The starting design was a nanobody directed at the YkuI C-terminal domain-containing protein of Halalkalibacter wakoensis. It met the target with all three CDRs and a patch of its framework.

Target sequence: MESQFTLTNELTTQLKQTMKTISPDDTFDEMIRKVATDCDRYAFRIYVCDAEGFQQSSNAEKSQDNKWVLIEEGRFKNWSWRPYFLENIVRMNIEKRGFLSDLYTDIERDERIRTYSYPITDNLFLFLDIPYNYLFEQEGLL

Starting nanobody: QVQLQESGGGLVQPGGSLRLSCAASGTSRRLTQAGWYRQAPGKERELVASITRKGTAYYAESVEGRFTISRDNVKNTLYLQMNSLKPEDTAMYYCRDIYSRSWGQGTQVTVSS

Predicted complex (target, then binder):
Amino acid sequence: MESQFTLTNELTTQLKQTMKTISPDDTFDEMIRKVATDCDRYAFRIYVCDAEGFQQSSNAEKSQDNKWVLIEEGRFKNWSWRPYFLENIVRMNIEKRGFLSDLYTDIERDERIRTYSYPITDNLFLFLDIPYNYLFEQEGLL
Amino acid sequence: QVQLQESGGGLVQPGGSLRLSCAASGTSRRLTQAGWYRQAPGKERELVASITRKGTAYYAESVEGRFTISRDNVKNTLYLQMNSLKPEDTAMYYCRDIYSRSWGQGTQVTVSS
């Protein structure tokens, strides 16, 4: 059975290891492909934004056949209006750690999701969108 | 981390061209990934072009095909070539290294007849 606390710790641990594999010459799209591989069981969408909410990468998105593809549509869009986005950036800059959001409605999928945010630098942040039912299925009680 | 100074703006007629420059100051480290942003009066700032250290460029849909971002790593300078300018391109233009949160003074581009 997995809680929000356990999920946060697992993601933090995994992303710390994944960041050690990122070359300074990697593009953000190359970075999110590596994250997708290492975080396959957690996330369905992965992207990089700056502190003002400008998306700097494509979306890495998990398709219906569980394969990751890069989707350009999100690049340069601004996501600062999304729930928890600015709050978590402030917290990451103060506490230097990742944060899992409360549930909110994803506009593109019209589904409730959580977003795990992780600081790459003081101005760059990784975002992993996690399905509503991840914790539900992992808790195993239903 | 890198301080940048914008230049090259001006007044042009629709259909005209301008080339913006963005120079890194002093003995700063080389530019990493960098981008051009713009802000029109009463509008939110938008990212219009970015370029990686190795020269891969990305563009907003509104400027793709008309704007070209480039870099000169010897001069540590970023450029934005703007062709086929439209009145809706009128804005203050800013460059910024993607790892910095600081904004420079910008350079004004005004497209009007």

Residues are numbered sequentially along each chain, not by an antibody scheme. Nothing here was measured: the structures were computed, and each change in binding reflects how a prediction model scored the variant's interface.

In CDR1, Q33 lay against the target's F28. In CDR2, S50 and Y58 covered the target's F76, with Y58 also reaching R75, while R53 and K54 met the target's D25, the arginine through a salt bridge. In CDR3, R96 paired with the target's D50 and E52, and residues 98 to 101 ran along the target's T121, N123 and L124, with I98 also touching F28 and Q56. Framework residues Y37 and L47 rested on the target's F54, and W103 hydrogen-bonded to its E52. This design was the first baseline. Every swap was made in the nanobody, and each trial was compared with the baseline, the best design up to that point.

The first trial, Q33W, scored far below the baseline. The glutamine had fitted against the target's F28, but with tryptophan the complex could not be modelled reliably. Although two aromatic rings can pair well, the indole may have been too bulky for this space.

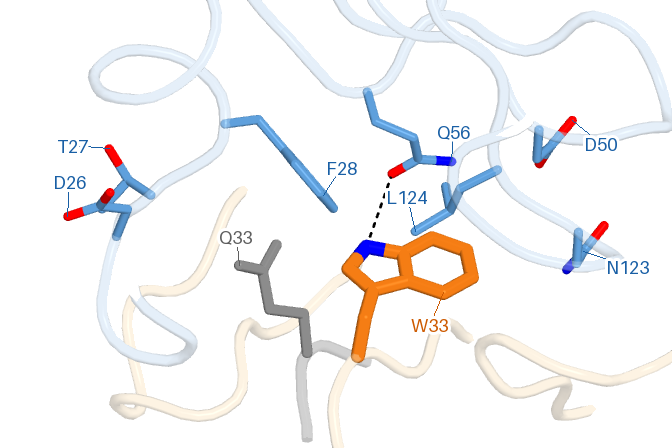
Q33W is shown near the target's F28, Q56 and L124, with the old side chain gray, the new one orange and the target's residues blue. In every panel, a dashed line is a polar contact in that particular model; a bond that most other predictions lack is treated as absent in the text.

In trial 2, R96Y made predicted binding much weaker. The arginine had formed salt bridges with the target's D50 and E52, and the variant found no convincing placement. A neutral tyrosine probably left those two carboxylates without the positive partner they needed.

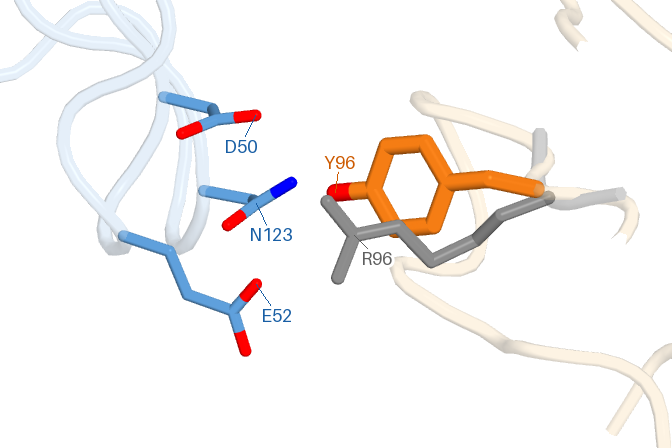
R96Y is laid onto the earlier design's pose beside the target's D50, E52 and N123.

Trial 3, Y99M, scored above the baseline. The tyrosine had touched the target's T121 and L124, whereas methionine touched only T121, and the nanobody's R53 lost its salt bridge to the target's D25. These losses do not explain the gain, though a flexible chain may have been easier to accommodate than a rigid ring. M99 was carried forward.

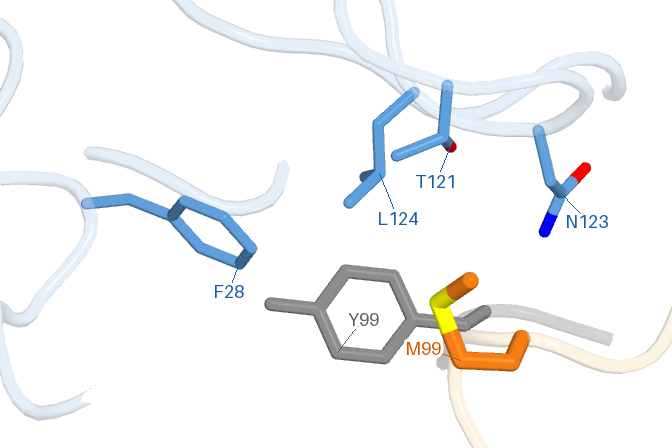
Y99M is shown with the target's T121, N123 and L124.

With I98L in trial 4, predicted binding was weaker. Leucine kept the contacts with the target's Q56 and L124 and the backbone hydrogen bond to N123, and it added a contact with F28. However, the nanobody's R96 lost its salt bridge to the target's D50. Moving the side chain's branch point may have shifted CDR3 unfavorably, and the baseline kept isoleucine.

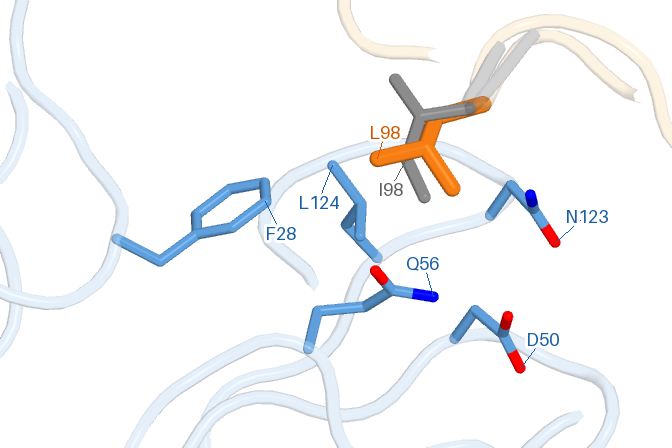
I98L is shown among the target's F28, Q56, N123 and L124.

Trial 5 made the swap R101Y and scored far below the baseline. The arginine had hydrogen-bonded to the backbone of the target's D122. Tyrosine formed its own hydrogen bond to D122 and lay against both D122 and N123, but the bridge from the nanobody's R96 to the target's D50 again disappeared. The added packing seemed a poor exchange for a positive charge beside an acidic loop.

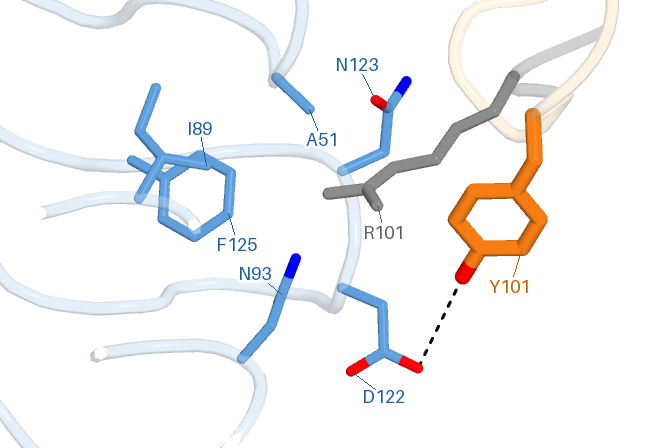
R101Y is shown beside the target's D122 and N123.

Trial 6 repeated R96Y, now alongside M99, and predicted binding was again much weaker. Without the arginine that bridged the target's D50 and E52, no dependable complex emerged. The same result in two backgrounds supported the idea that this acidic pair called for a positive charge.

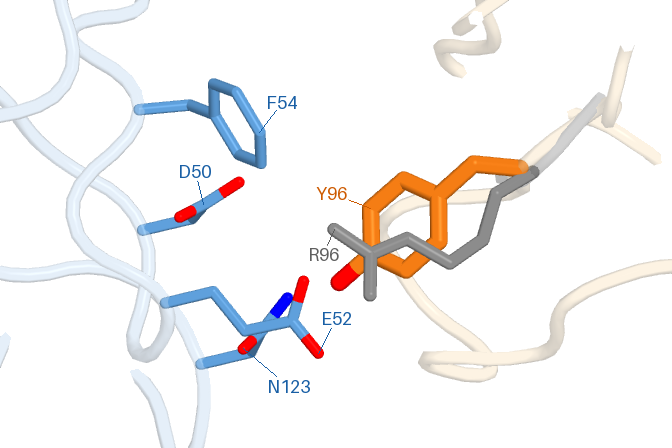
R96Y is overlaid on the earlier design's pose with the target's D50, E52 and F54.

Q33K, in trial 7, scored below the baseline. Lysine preserved the contact with the target's F28 and added hydrogen bonds to the backbone of P24 and D26. Elsewhere, the nanobody's Y37 gained a hydrogen bond to the target's D50, while W103 lost its bond to the target's E52. That loss, or the cost of placing a charge against a phenyl ring, may have outweighed the new bonds.

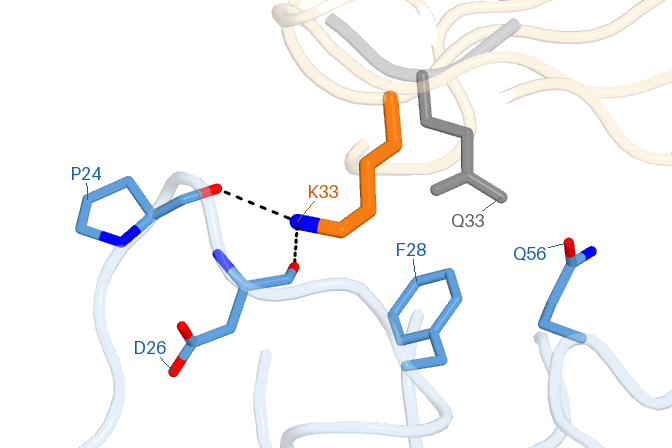
Q33K is shown with the target's P24, D26, F28 and Q56.

In trial 8, predicted binding was much weaker with Y58Q. The tyrosine had spanned the target's R75 and F76. Glutamine still touched R75 and hydrogen-bonded to it, but no longer reached F76, and the return of the salt bridge between the nanobody's R53 and the target's D25 did not compensate. A broad ring probably suited this helix because it could cover an arginine and a phenylalanine together.

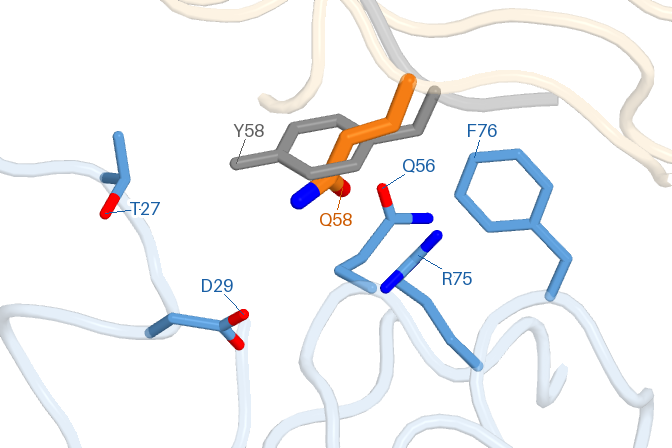
Y58Q is shown beside the target's R75 and F76.

Trial 9, R53G, scored far below the baseline. The arginine had only grazed the target's P24 and D25, and glycine remained marginally in touch with D25. The nanobody's Q33, Y37 and T52 gained contacts, while M99 lost its contact with the target's T121. These changes do not account for so large a drop, but glycine's backbone freedom may have loosened CDR2.

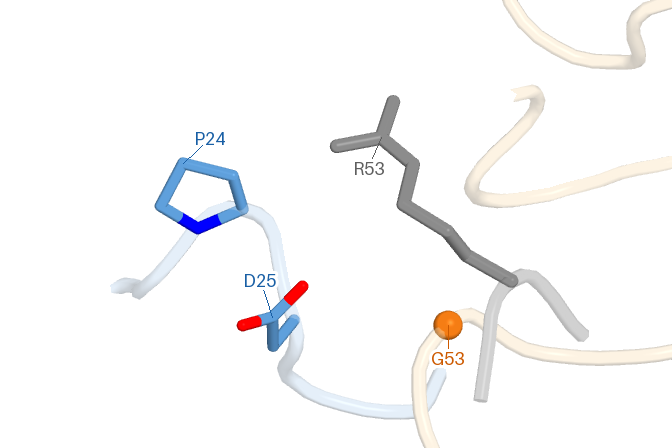
R53G is shown next to the target's P24 and D25.

M99N, in trial 10, made predicted binding stronger. Methionine had rested on the target's T121, whereas asparagine made no lasting contact with the target. The interface shifted elsewhere: the nanobody's Q33 gained hydrogen bonds to the target's Q56, including its backbone, and K54 moved from the target's D25 to T27. The nanobody's L47 and S50 lost contact with the target's F54 and F76, respectively. A small polar residue at 99 may have let the rest of the surface settle better, and N99 entered the baseline.

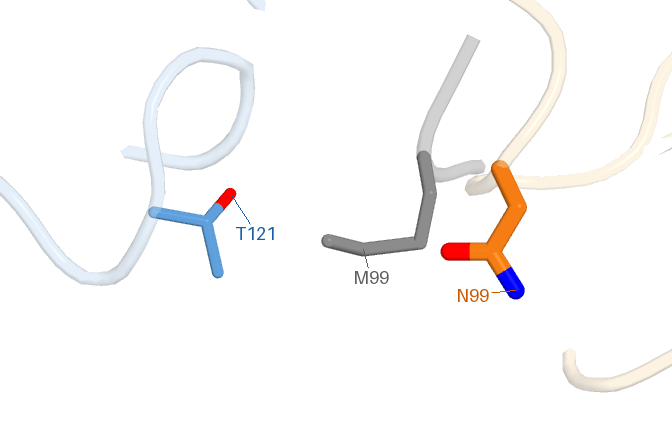
M99N is shown with the target's T121.

Trial 11 combined Q33H/R101K and scored far below the baseline. Q33 had been touching the target's F28 and bonding to Q56, and R101 now formed a salt bridge with the target's D122. The variant could not be placed with confidence. Histidine might have missed the glutamine's bonds, or lysine might have lacked the arginine's reach, but the paired swaps could not be judged separately.

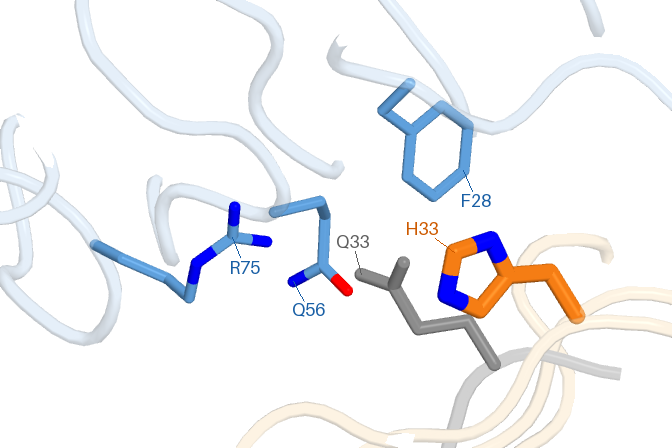
Q33H is shown near the target's F28, Q56 and R75.

In trial 12, R53N/Y59M scored above the baseline. The arginine had lain against the target's D25 and hydrogen-bonded to the backbone of P24, while asparagine bonded to the backbone of D25 instead. At 59, both tyrosine and methionine only brushed the target's F76. A short amide is a plausible partner for an exposed loop backbone, but neither swap was tested alone, so neither could take the credit. Both were carried forward.

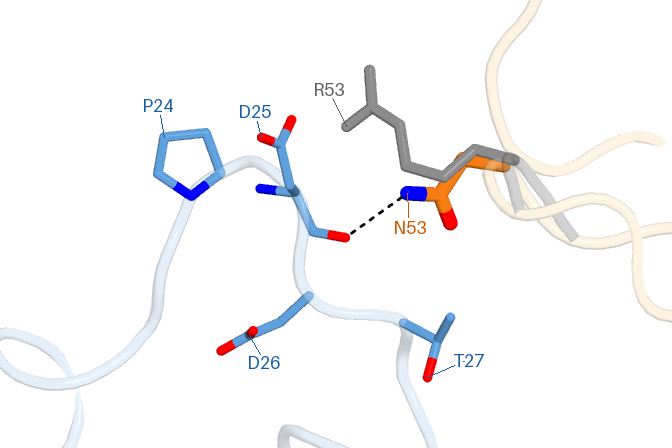
R53N is shown along the target's loop from P24 to T27.

T52D, in trial 13, left predicted binding about the same. Threonine had been just within reach of the target's T27 and R75, and aspartate sat more firmly against T27. Its charge formed no salt bridge with R75, which may be why it brought no clear benefit. The baseline retained T52.

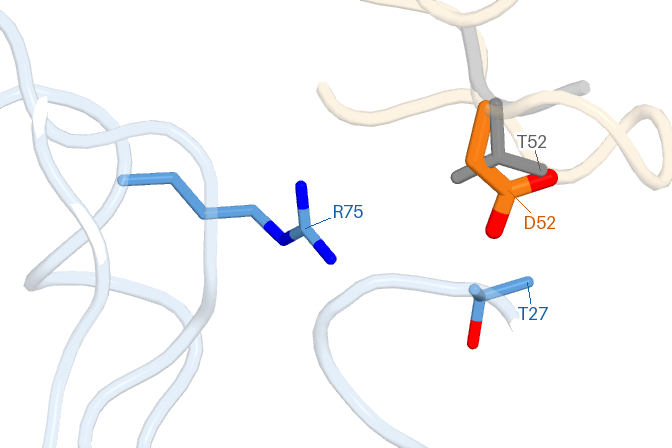
T52D is shown with the target's T27 and R75.

Trial 14, K54R/Y58D, gave much weaker predicted binding. In the baseline, K54 touched the target's T27 and formed a salt bridge with E30, while Y58 covered the target's E72, R75 and F76. The variant had no reliable binding arrangement. Aspartate would remove the ring and put a negative charge near E72, making it the likelier cause, although K54R could also have contributed.

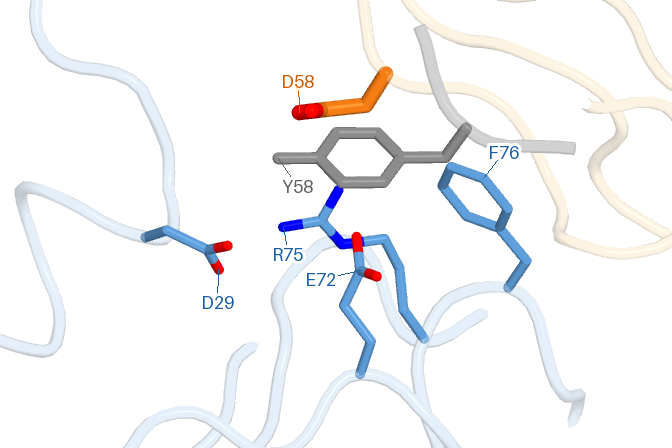
Y58D is shown facing the target's D29, E72, R75 and F76.

Trial 15 tested Y58Q on the newer baseline and scored far below it. With the tyrosine gone from the target's E72, R75 and F76, the model could no longer settle on a complex. As in trial 8, a flexible amide appeared unable to replace the ring's flat surface.

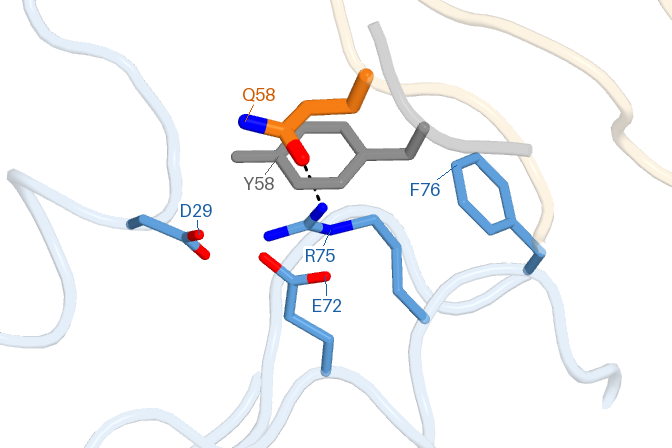
Y58Q is shown with the target's E72, R75 and F76.

For Y58F/M59F, in trial 16, predicted binding was much weaker. Y58 had covered the same three target residues, M59 had lightly touched the target's F76, and the variant's position on the target was uncertain. Phenylalanine kept a ring at 58, so either the tyrosine hydroxyl mattered, the ring at 59 was poorly tolerated, or both.

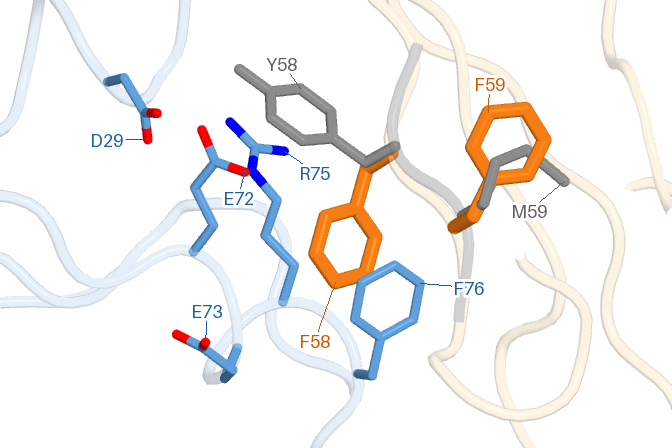
Y58F/M59F is laid onto the earlier design's pose near the target's E72, R75 and F76.

T52Y, in trial 17, scored far below the baseline. The threonine had made only glancing contact with the target's T27 and R75, yet tyrosine yielded no credible complex. Since aspartate had been tolerated here, the likely problem was too little room for a large ring.

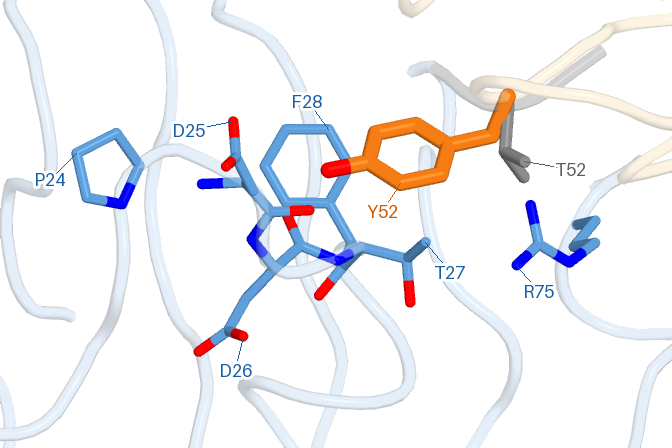
T52Y is overlaid on the earlier design's pose among the target's D25, T27, F28 and R75.

In trial 18, Q33T/R101Y made predicted binding much weaker. The swaps replaced the glutamine that met the target's F28 and Q56 and the arginine that paired with its D122, and no trustworthy complex was found. R101Y alone had caused a large drop on an earlier baseline and might have sufficed here. Threonine may also have been too short to reach Q56, but it was not tested alone.

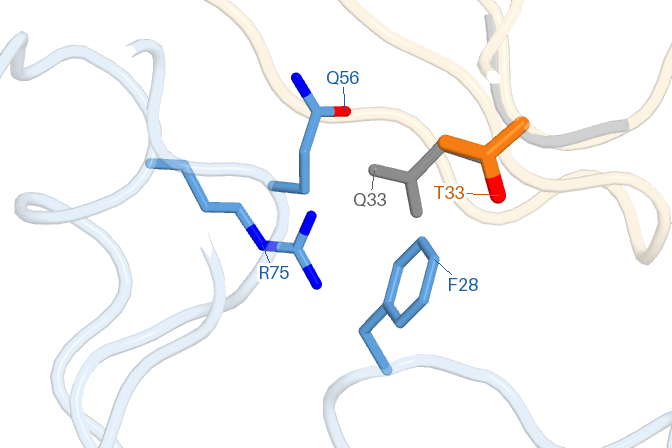
Q33T is laid onto the earlier design's pose beside the target's F28, Q56 and R75.

The best design was therefore the one from trial 12, which differed from the start by R53N/Y59M/Y99N. It scored far above the starting design, and its interface was predicted with confidence.

Final nanobody: QVQLQESGGGLVQPGGSLRLSCAASGTSRRLTQAGWYRQAPGKERELVASITNKGTAYMAESVEGRFTISRDNVKNTLYLQMNSLKPEDTAMYYCRDINSRSWGQGTQVTVSS

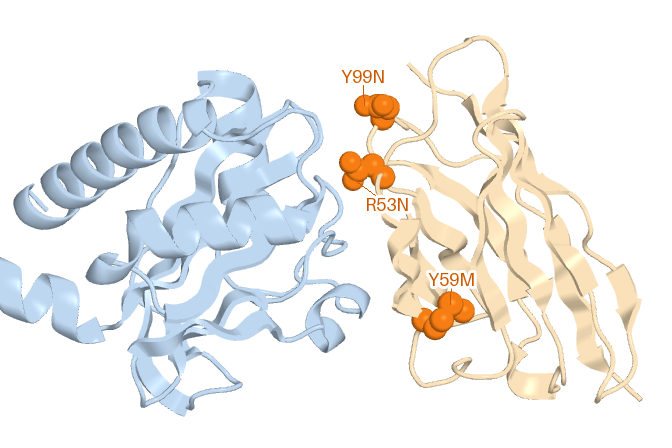
The whole final complex is shown with the target pale blue, the nanobody pale orange and the side chains that differ from the start as orange spheres.

For this target, the predictions favored a nanobody that paired positive charges with the acidic residues and covered the exposed phenylalanines. Arginine was preferred at 96, facing the target's E52, and at 101, facing its D122, while K54 supplied another salt bridge to the target's E30. Tyrosine was favored at 58, across the target's E72, R75 and F76. Glutamine at 33 and isoleucine at 98 shared the target's F28, with the glutamine also bonding to the target's Q56 and the isoleucine touching its L124. The framework, which was never varied, completed the surface: Y37, R45 and W103 met the target's F54, W103 also bonded to its E52, and L47 and A60 met its F76.

At the margins, the predictions favored modest side chains: asparagine at 99, threonine or aspartate at 52, and asparagine at 53 together with methionine at 59. They disfavored bulky aromatics at 33 and 52, lysine at 33, glycine at 53, leucine at 98, tyrosine in place of either CDR3 arginine, and loss of the ring at 58. Extra contacts alone did not mean stronger predicted binding, and the swaps that scored higher all left the central residues in place.